# Reading the interface of a minibinder for a SprT-like protein

The starting design is a 93-residue minibinder that lays its second strand alongside a strand of its target, a SprT-like domain-containing protein from Gammaproteobacteria. A binder loop holds the other edge of that strand, and helices cover its hydrophobic side chains. Every structure and binding effect here is computed, and none is measured.

Target sequence: MDSTDAIAALMSWAVMLSHYPSPTHLPVIEYAPHRFFVEHACGGKKCGAIGWYDNQGTIYIDERLKSQDTVSTRGLIVHEMVHYLQDLSGKFDPTGCRDSRLREQEAYAIQREFIARAAGQAAFLTVMFRDC

Starting binder: FNGAISSNSEKGLQILSESEGDFAVTIHAPNKELAELFADLESKEDATYREILRFLREVIEILEESDEDYSEMIEELEEAIEYLEENYGDLDQ

Predicted starting complex, target first:
């Protein structure tokens, strides 16, 4: 999923479902090996991250998913696109645990709705959030 | 800011986890047969440790009761349970 048209289609989904304003520019999608996420998203600690928005307009997706153009992979990209829209909104404190939880709650809810609509079938999400 | 322990895209299972953070399971039914098997599942967007374990076990039970072979998905779910118990077991109440 790398064409500009495909990215724009996913962004249209993210905008419609989130009700954030449509952005002037699309985010960049890059694929990276797992070690990139450990180093840059997780501060060098072991983690299972496969998607990450860098707060500078780039969404990183685990390179293993590049060959898996599936509803689940598209849903992960939509999840990160919500973070892009949240960043543009200026609505959240980037350093606060409460706002981090609110951002993730919103992103997961939109991801679930996207998957349900894209698959034409029910989608289920169960999340345990980290305490602040 | 999300990670996954495993993903089986052919069956629509995705298990997400962050270091020191959220643990999430997303499942979609990629076909009508699985949609019918999952009809009684409930999403929970702020699950406790016990609730997310129960959800994972319920999915396994549903898949085990199917006439179809979901052994690969069941194995991934069992690995997710092991991961959850090893890394979040201190939250067991």
């Amino acid at each position: 999923m790398d064409s500009t048209d495909a990215i724009a289609a996913l962004m249209s989904w993210a905008v419609m479902l989130s009700h954030y304003p449509s952005p002037t520019h699309l985010p960049v999608i890059e694929y990276a090996p797992h070690r990139f996420f450990v180093e840059h998203a997780c501060g060098g600690k072991k983690c299972g991250a496969i998607g990450w928005y860098d707060n500078q307009g780039t969404i990183y997706i685990d390179e293993r998913l590049k060959s898996q153009d599936t509803v689940s992979t598209r849903g992960l990209i939509v999840h990160e696109m919500v973070h892009y829209l949240q960043d543009l909104s200026g609505k959240f404190d980037p350093t606060g645990c409460r706002d981090s939880r609110l951002r993730e709650q919103e992103a997961y809810a939109i991801q679930r709705e996207f998957i349900a609509r894209a698959a034409g079938q029910a989608a289920f999400l169960t999340v345990m959030f980290r305490d602040c | 800011f999300n990670g996954a322990i495993s993903s089986n895209s052919e069956k629509g299972l995705q298990i997400l986890s962050e270091s020191e953070g959220d643990f999430a399971v997303t499942i979609h039914a990629p076909n009508k047969e699985l949609a019918e098997l999952f009809a009684d599942l409930e999403s929970k967007e702020d699950a406790t440790y016990r609730e997310i374990l129960r959800f994972l076990r319920e999915v396994i039970e549903i898949l085990e009761e199917s006439d179809e072979d979901y052994s690969e998905m069941i194995e991934e779910l069992e690995e997710a349970i092991e991961y959850l118990e090893e890394n979040y077991g201190d939250l067991d109440q």

Each round edits the binder and compares the result with the current lead, at first the starting design.

## The strands and their neighbouring loops

What follows from changing Leu16 to Met and Ile27 to Thr, one in each strand? Predicted affinity falls steeply. Leu16 rests on target Ile50 and Ile27 pairs its backbone with target Phe124, but the variant has no reliable placement. Both edits may weaken hydrophobic packing.

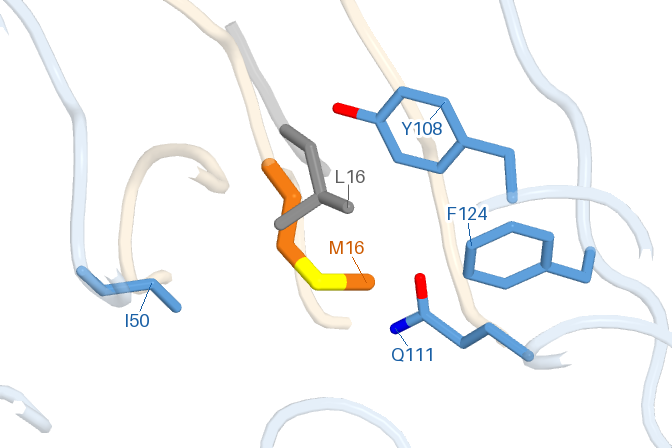
Leu16 to Met near target Ile50 and Tyr108, with the old side chain gray, the new one orange and target residues blue. These views use one predicted model apiece and draw its polar contacts as dashes; a bond that most other predictions lack is treated as absent in the text.

How do the loop edits Asn2 to Glu and Leu41 to Lys fare? They are predicted to be advantageous, and both enter the current lead. Asn2 only grazes the target, whereas Glu2 packs against target His34 and hydrogen-bonds through its backbone to His34 and Arg64. Lys41 keeps leucine's contact with target Phe124, probably using its hydrocarbon stem. The anchored tail may help, though neither edit is tested alone.

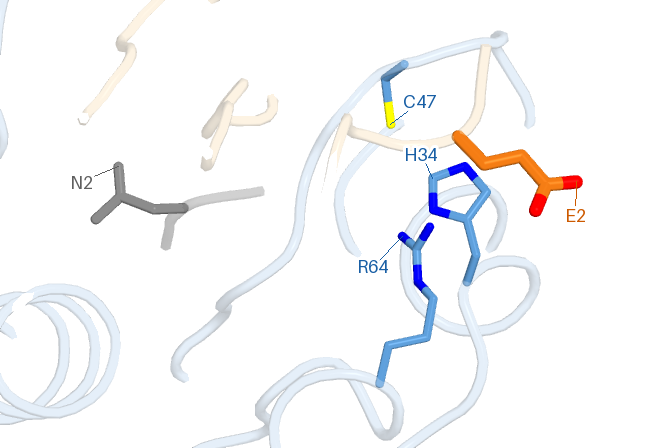
Asn2 to Glu with target His34 and Arg64, the old binder overlaid on the new pose.

Is there room for Ala29 to Phe, just past the second strand, with Leu91 to Phe in the third helix? The predicted effect is strongly negative. Phe29 keeps its backbone bond to target Ala122 and adds packing on Phe124, while Phe91 still meets target Met128. Binder Glu2, however, loses contacts with target His34 and Arg64, suggesting that the added bulk disturbs the wider fit.

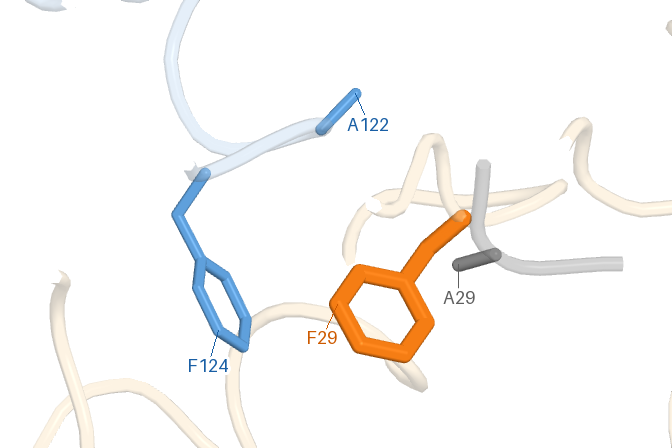
Ala29 to Phe beside target Ala122 and Phe124.

## The helices and the acidic positions

What about Asp46 to Ser in a loop, with the helix edits Phe55 to Trp and Tyr83 to Asp? Predicted affinity decreases sharply. Ser46 still touches target Phe129 but gives up a negative charge near Arg101. Trp55 keeps target Phe124 and loses Thr126, and Asp83 lacks tyrosine's packing on target Cys47. Any of these could contribute.

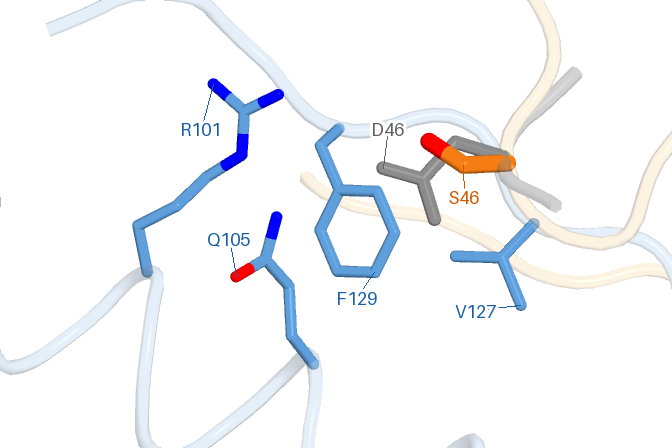
Asp46 to Ser near target Arg101 and Phe129.

How does the interface respond to Glu18 to Asp and Asp22 to Lys, both in strands? The pair is predicted to be highly damaging. Both original acids lie near target Glu104. Lys22 turns that repulsion into a salt bridge, and Asp18 merely brushes target Cys47. Yet the binder shifts, and its Glu2 loses target His34 and Arg64. Better local charge matching does not guarantee a better overall fit.

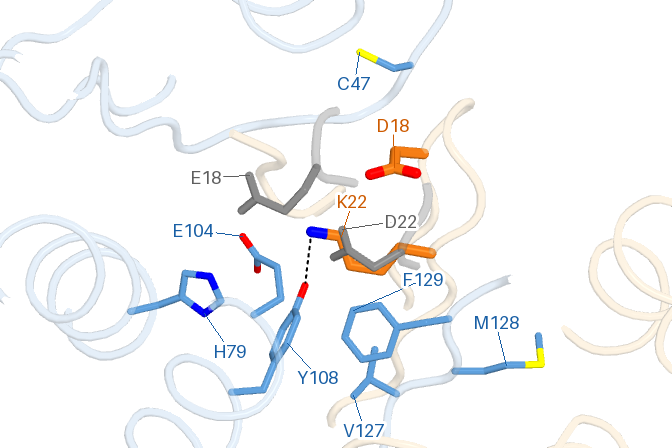
Asp22 to Lys and Glu18 to Asp with target Cys47, Glu104 and Tyr108.

Can the first strand take Gln14 to Glu while the second helix takes Ile52 to Trp? Predicted affinity falls a long way, and no dependable pose emerges. Gln14 hydrogen-bonds to target Thr73, and Ile52 sits on the target strand from Thr126 to Met128. Glutamate removes a hydrogen-bond donor, and tryptophan may crowd that strand.

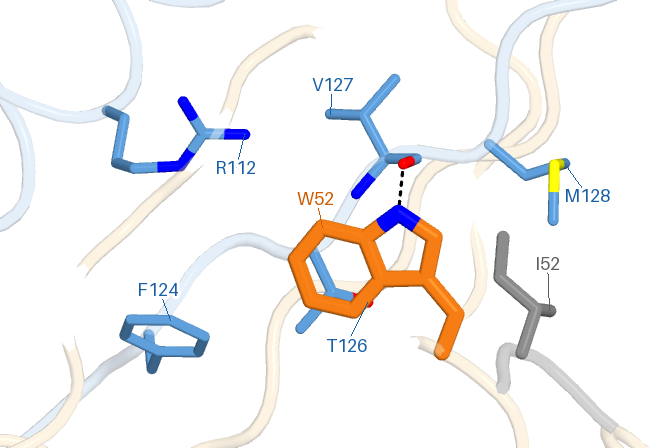
Ile52 to Trp by target Thr126, Val127 and Met128.

What comes of Val25 to Ala in the second strand, with Tyr49 to Phe and Tyr88 to Trp in the helices? The predicted effect is heavily negative. Ala25 still pairs with target Thr126, both rings still meet Met128, and Trp88 adds Phe129. But binder Asp90 loses its salt bridge to target Arg130, and alanine's lower strand preference may also matter.

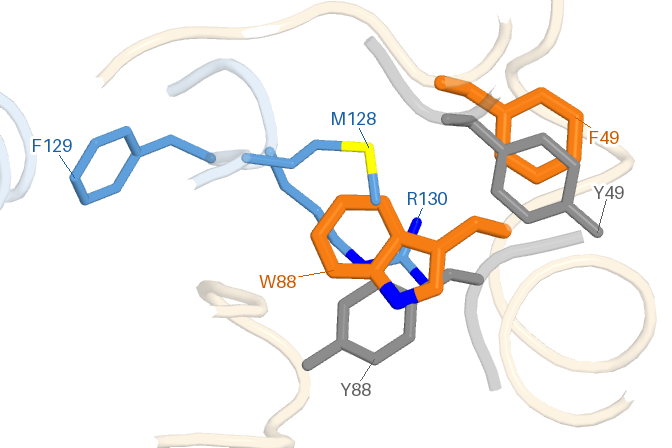
Tyr88 to Trp and Tyr49 to Phe around target Met128, Phe129 and Arg130.

Where do Ser17 to Phe in the first strand, Asp46 to Glu in the loop and Phe55 to Asp in the second helix take the design? Predicted affinity rises, and all three join the current lead. In this lead's predecessor, Asp46 only packs on target Phe129. Glu46 adds a salt bridge to Arg101 and a backbone bond to Val127, plausibly through its longer reach. Phe17 barely meets target Gly48, which serine packed against, and Asp55 gives up packing on target Phe124 and Thr126. Glu46 is thus the likeliest contributor, though it is not isolated.

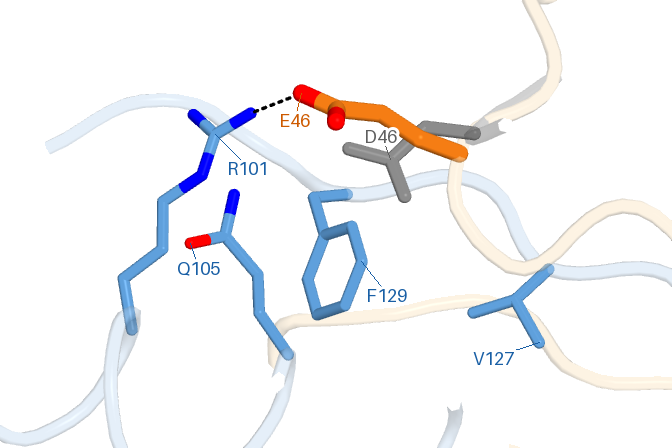
Asp46 to Glu with target Arg101, Val127 and Phe129.

## Both edges of the target strand

What happens with the loop edits Ala29 to Tyr and Glu46 to Tyr, plus Asp90 to Glu in the third helix? They are predicted to be severely damaging. Tyr29 adds packing on target Ala122 and Ala123, but Tyr46 loses the bonds to target Arg101 and Val127, and Glu90 no longer holds target Arg130. The lost salt bridges probably outweigh the new packing.

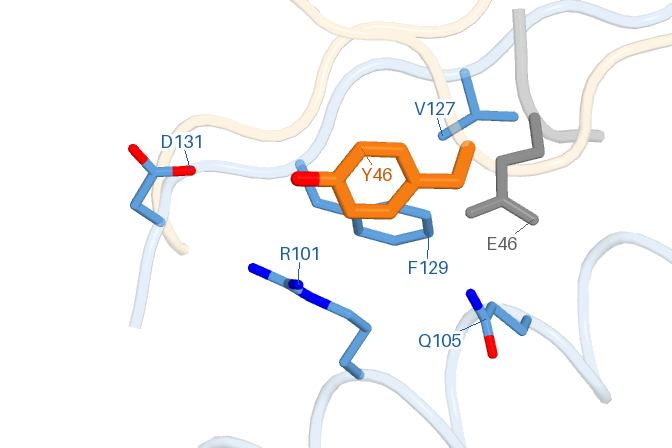
Glu46 to Tyr near target Arg101, Val127 and Phe129.

What if Phe38 to Leu in the first helix accompanies Lys44 to Gly in the following loop? Predicted affinity decreases greatly. Leu38 still packs on target Phe124, but Gly44 loses lysine's backbone bonds to target Leu125 and Val127, and binder Ser43 also lets go of Leu125. Glycine can make such bonds, so its flexibility may be loosening the loop.

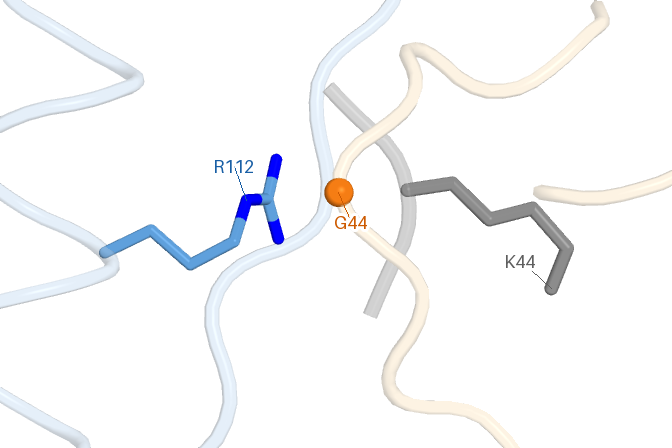
Lys44 to Gly near target Arg112, the old binder overlaid on the new pose.

Do Gly21 to Asp and Phe23 to Tyr, where the second strand begins, make a difference? They are predicted to be tolerated, with essentially no change, so the current lead stays. These positions keep their backbone bonds to target Arg130 and Met128, respectively, which may explain why the side chains can vary.

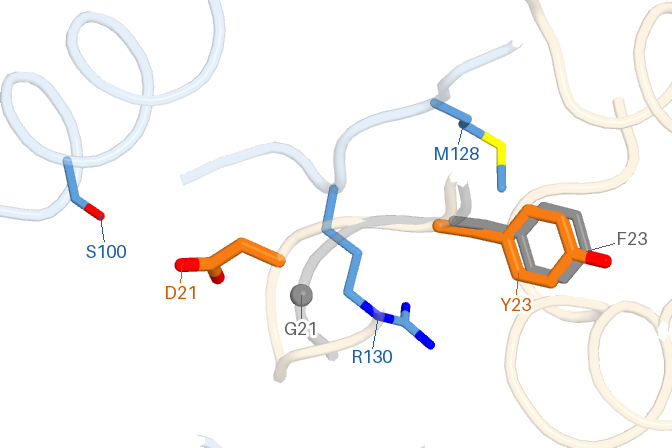
Phe23 to Tyr and Gly21 to Asp beside target Met128 and Arg130.

How about His28 to Tyr in the second strand, with Glu45 to Asn in the loop? The predicted effect is about neutral, and neither is kept. Tyr28 trades target Val71 for hydrogen bonds to Ser72 and broad packing that includes Ile115 and Ala123. Asn45 loses the salt bridge to target Arg112 and most of its packing. Gain and loss may cancel.

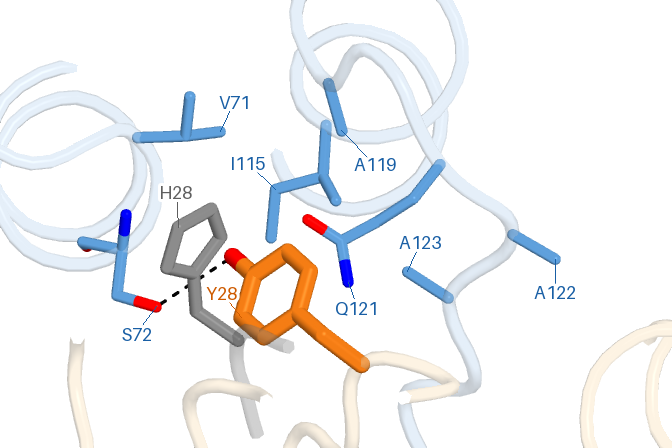
His28 to Tyr among target Val71, Ser72, Ile115 and Ala123.

## The tail and the loops facing the target's helices

What results from Ile5 to Val in the tail, Phe17 to Lys in the first strand and Tyr49 to Trp in the second helix? Predicted affinity falls markedly. Ile5 nestles against target Ile50, Asp62, Arg64 and Leu65, but the shorter valine makes no lasting contact. Lys17 loses only a glancing touch and Trp49 keeps target Met128, so the released tail is a plausible cause.

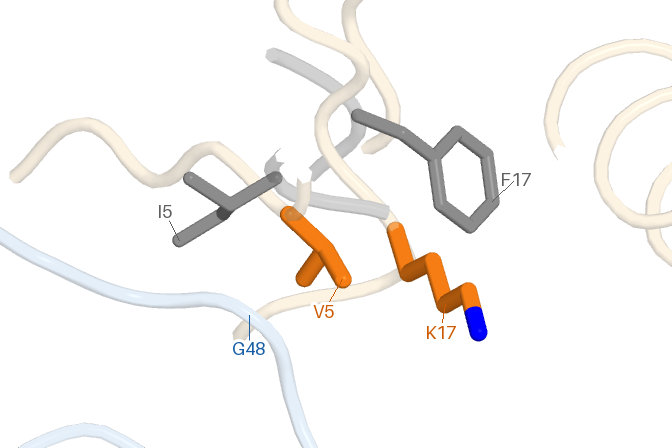
Ile5 to Val and Phe17 to Lys with target Gly48, the old binder overlaid on the new pose.

How do the loops take Gly21 to Ala, Glu45 to Asp and Glu46 to Phe? The predicted effect is strongly negative. Ala21 keeps its backbone bond to target Arg130. Asp45 meets target Gln105 instead of bridging to Arg112, and Phe46 packs on target Arg101 but cannot pair with its charge. Both reach and charge seem to count.

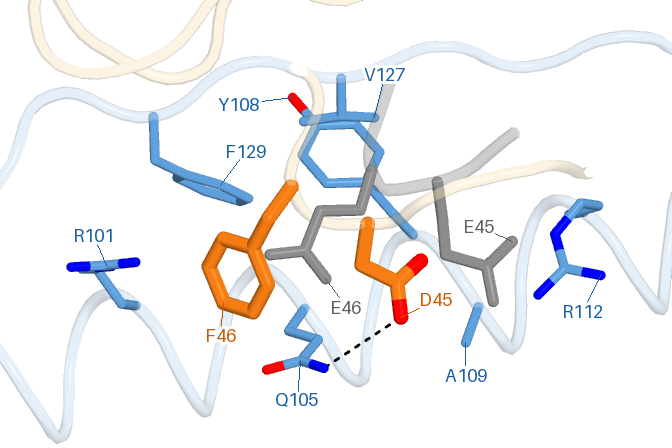
Glu46 to Phe and Glu45 to Asp with target Arg101, Gln105 and Arg112.

And Gly3 to Leu in the tail, with Glu45 to Trp and Glu46 to Leu? These are predicted to be very damaging, leaving no credible pose. Gly3 bonds through its backbone to target Arg64, where a side chain might interfere, and the hydrophobic replacements cannot form the glutamates' salt bridges to target Arg112 and Arg101.

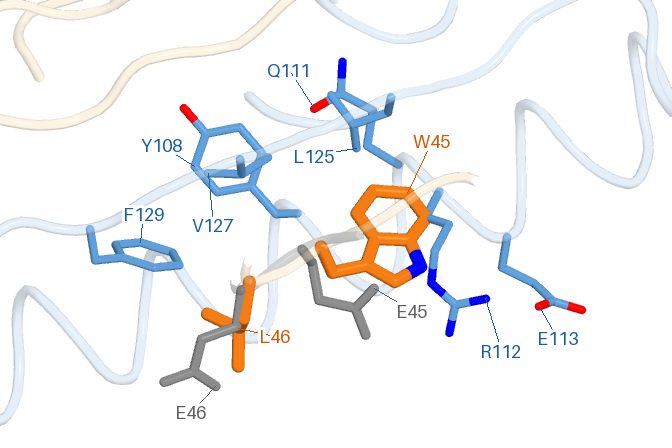
Glu45 to Trp and Glu46 to Leu near target Arg112 and Phe129, the variant overlaid on the earlier pose.

What of the loop edits Glu20 to Leu and Ala29 to Asp, with Phe38 to Ala in the first helix? Predicted affinity decreases steeply, and the placement becomes uncertain. Leucine removes a like charge near target Glu104, but Asp29 brings a charge to the backbone pairing with target Ala122, and Ala38 drops the ring that covers target Phe124. Either could outweigh that relief.

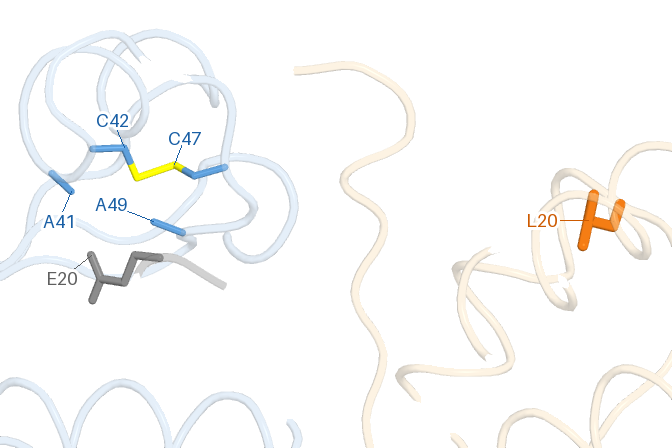
Glu20 to Leu near target Cys42, Cys47 and Ala49, the variant overlaid on the earlier pose.

How does the second strand handle Asp22 to Tyr and Ala24 to Met? Predicted affinity falls sharply, with no trustworthy pose. Asp22 hydrogen-bonds to target Tyr108, and Ala24 fits against Tyr108 and Val127. Larger side chains may overfill this space and obstruct strand pairing.

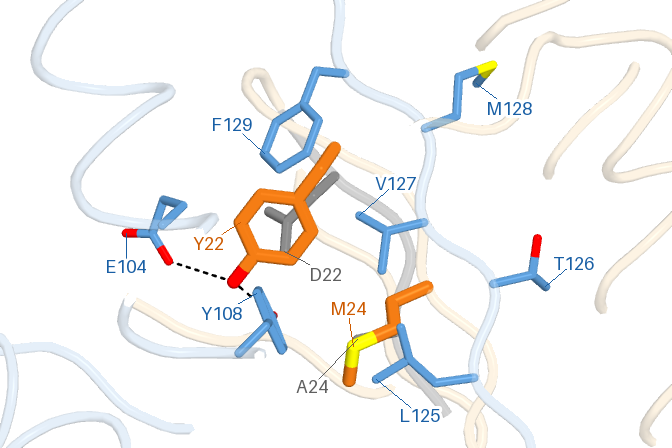
Asp22 to Tyr and Ala24 to Met by target Tyr108, Val127 and Phe129.

## What this target wants

The best design carries Asn2 to Glu, Ser17 to Phe, Leu41 to Lys, Asp46 to Glu and Phe55 to Asp. It has a confidently modelled interface and far higher predicted affinity than the start.

Final binder: FEGAISSNSEKGLQILFESEGDFAVTIHAPNKELAELFADKESKEEATYREILRDLREVIEILEESDEDYSEMIEELEEAIEYLEENYGDLDQ

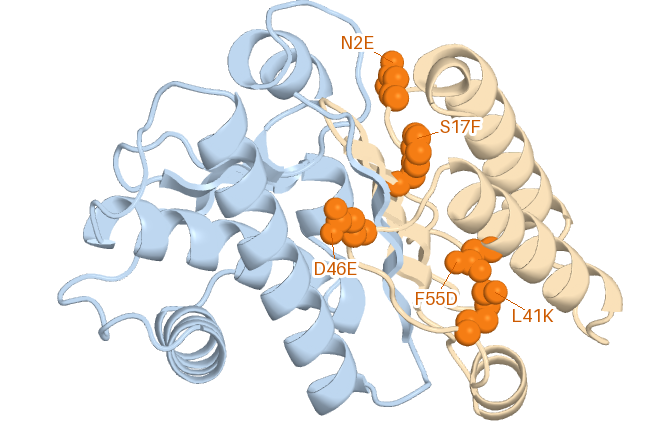
The final complex, with the target pale blue, the binder pale orange and side chains that differ from the start as orange spheres.

The predictions favor holding the target strand from both edges, with backbone bonds from binder positions 21 to 29 and from the loop at 44 to 47. Binder Phe38, Tyr49, Ile52, Tyr88 and Leu91 give hydrophobic cover to target Phe124, Thr126 and Met128. They also favor acids facing the target's arginines: Glu46 for Arg101, Asp90 for Arg130 and Glu45 for Arg112, although the last can be given up when Tyr28 comes with it. The tail is best modelled with Glu2, Gly3 and Ile5 against the patch around target Arg64.

Since edits always come in groups, the cautions are inferences. The predictions favor keeping binder positions 24 and 29 small and avoiding glycine at 44, tryptophan at 52 and uncharged residues at 46. Binder Asp22 appears worth keeping despite its nearness to target Glu104, as both variants that replace it disturb the modelled pose.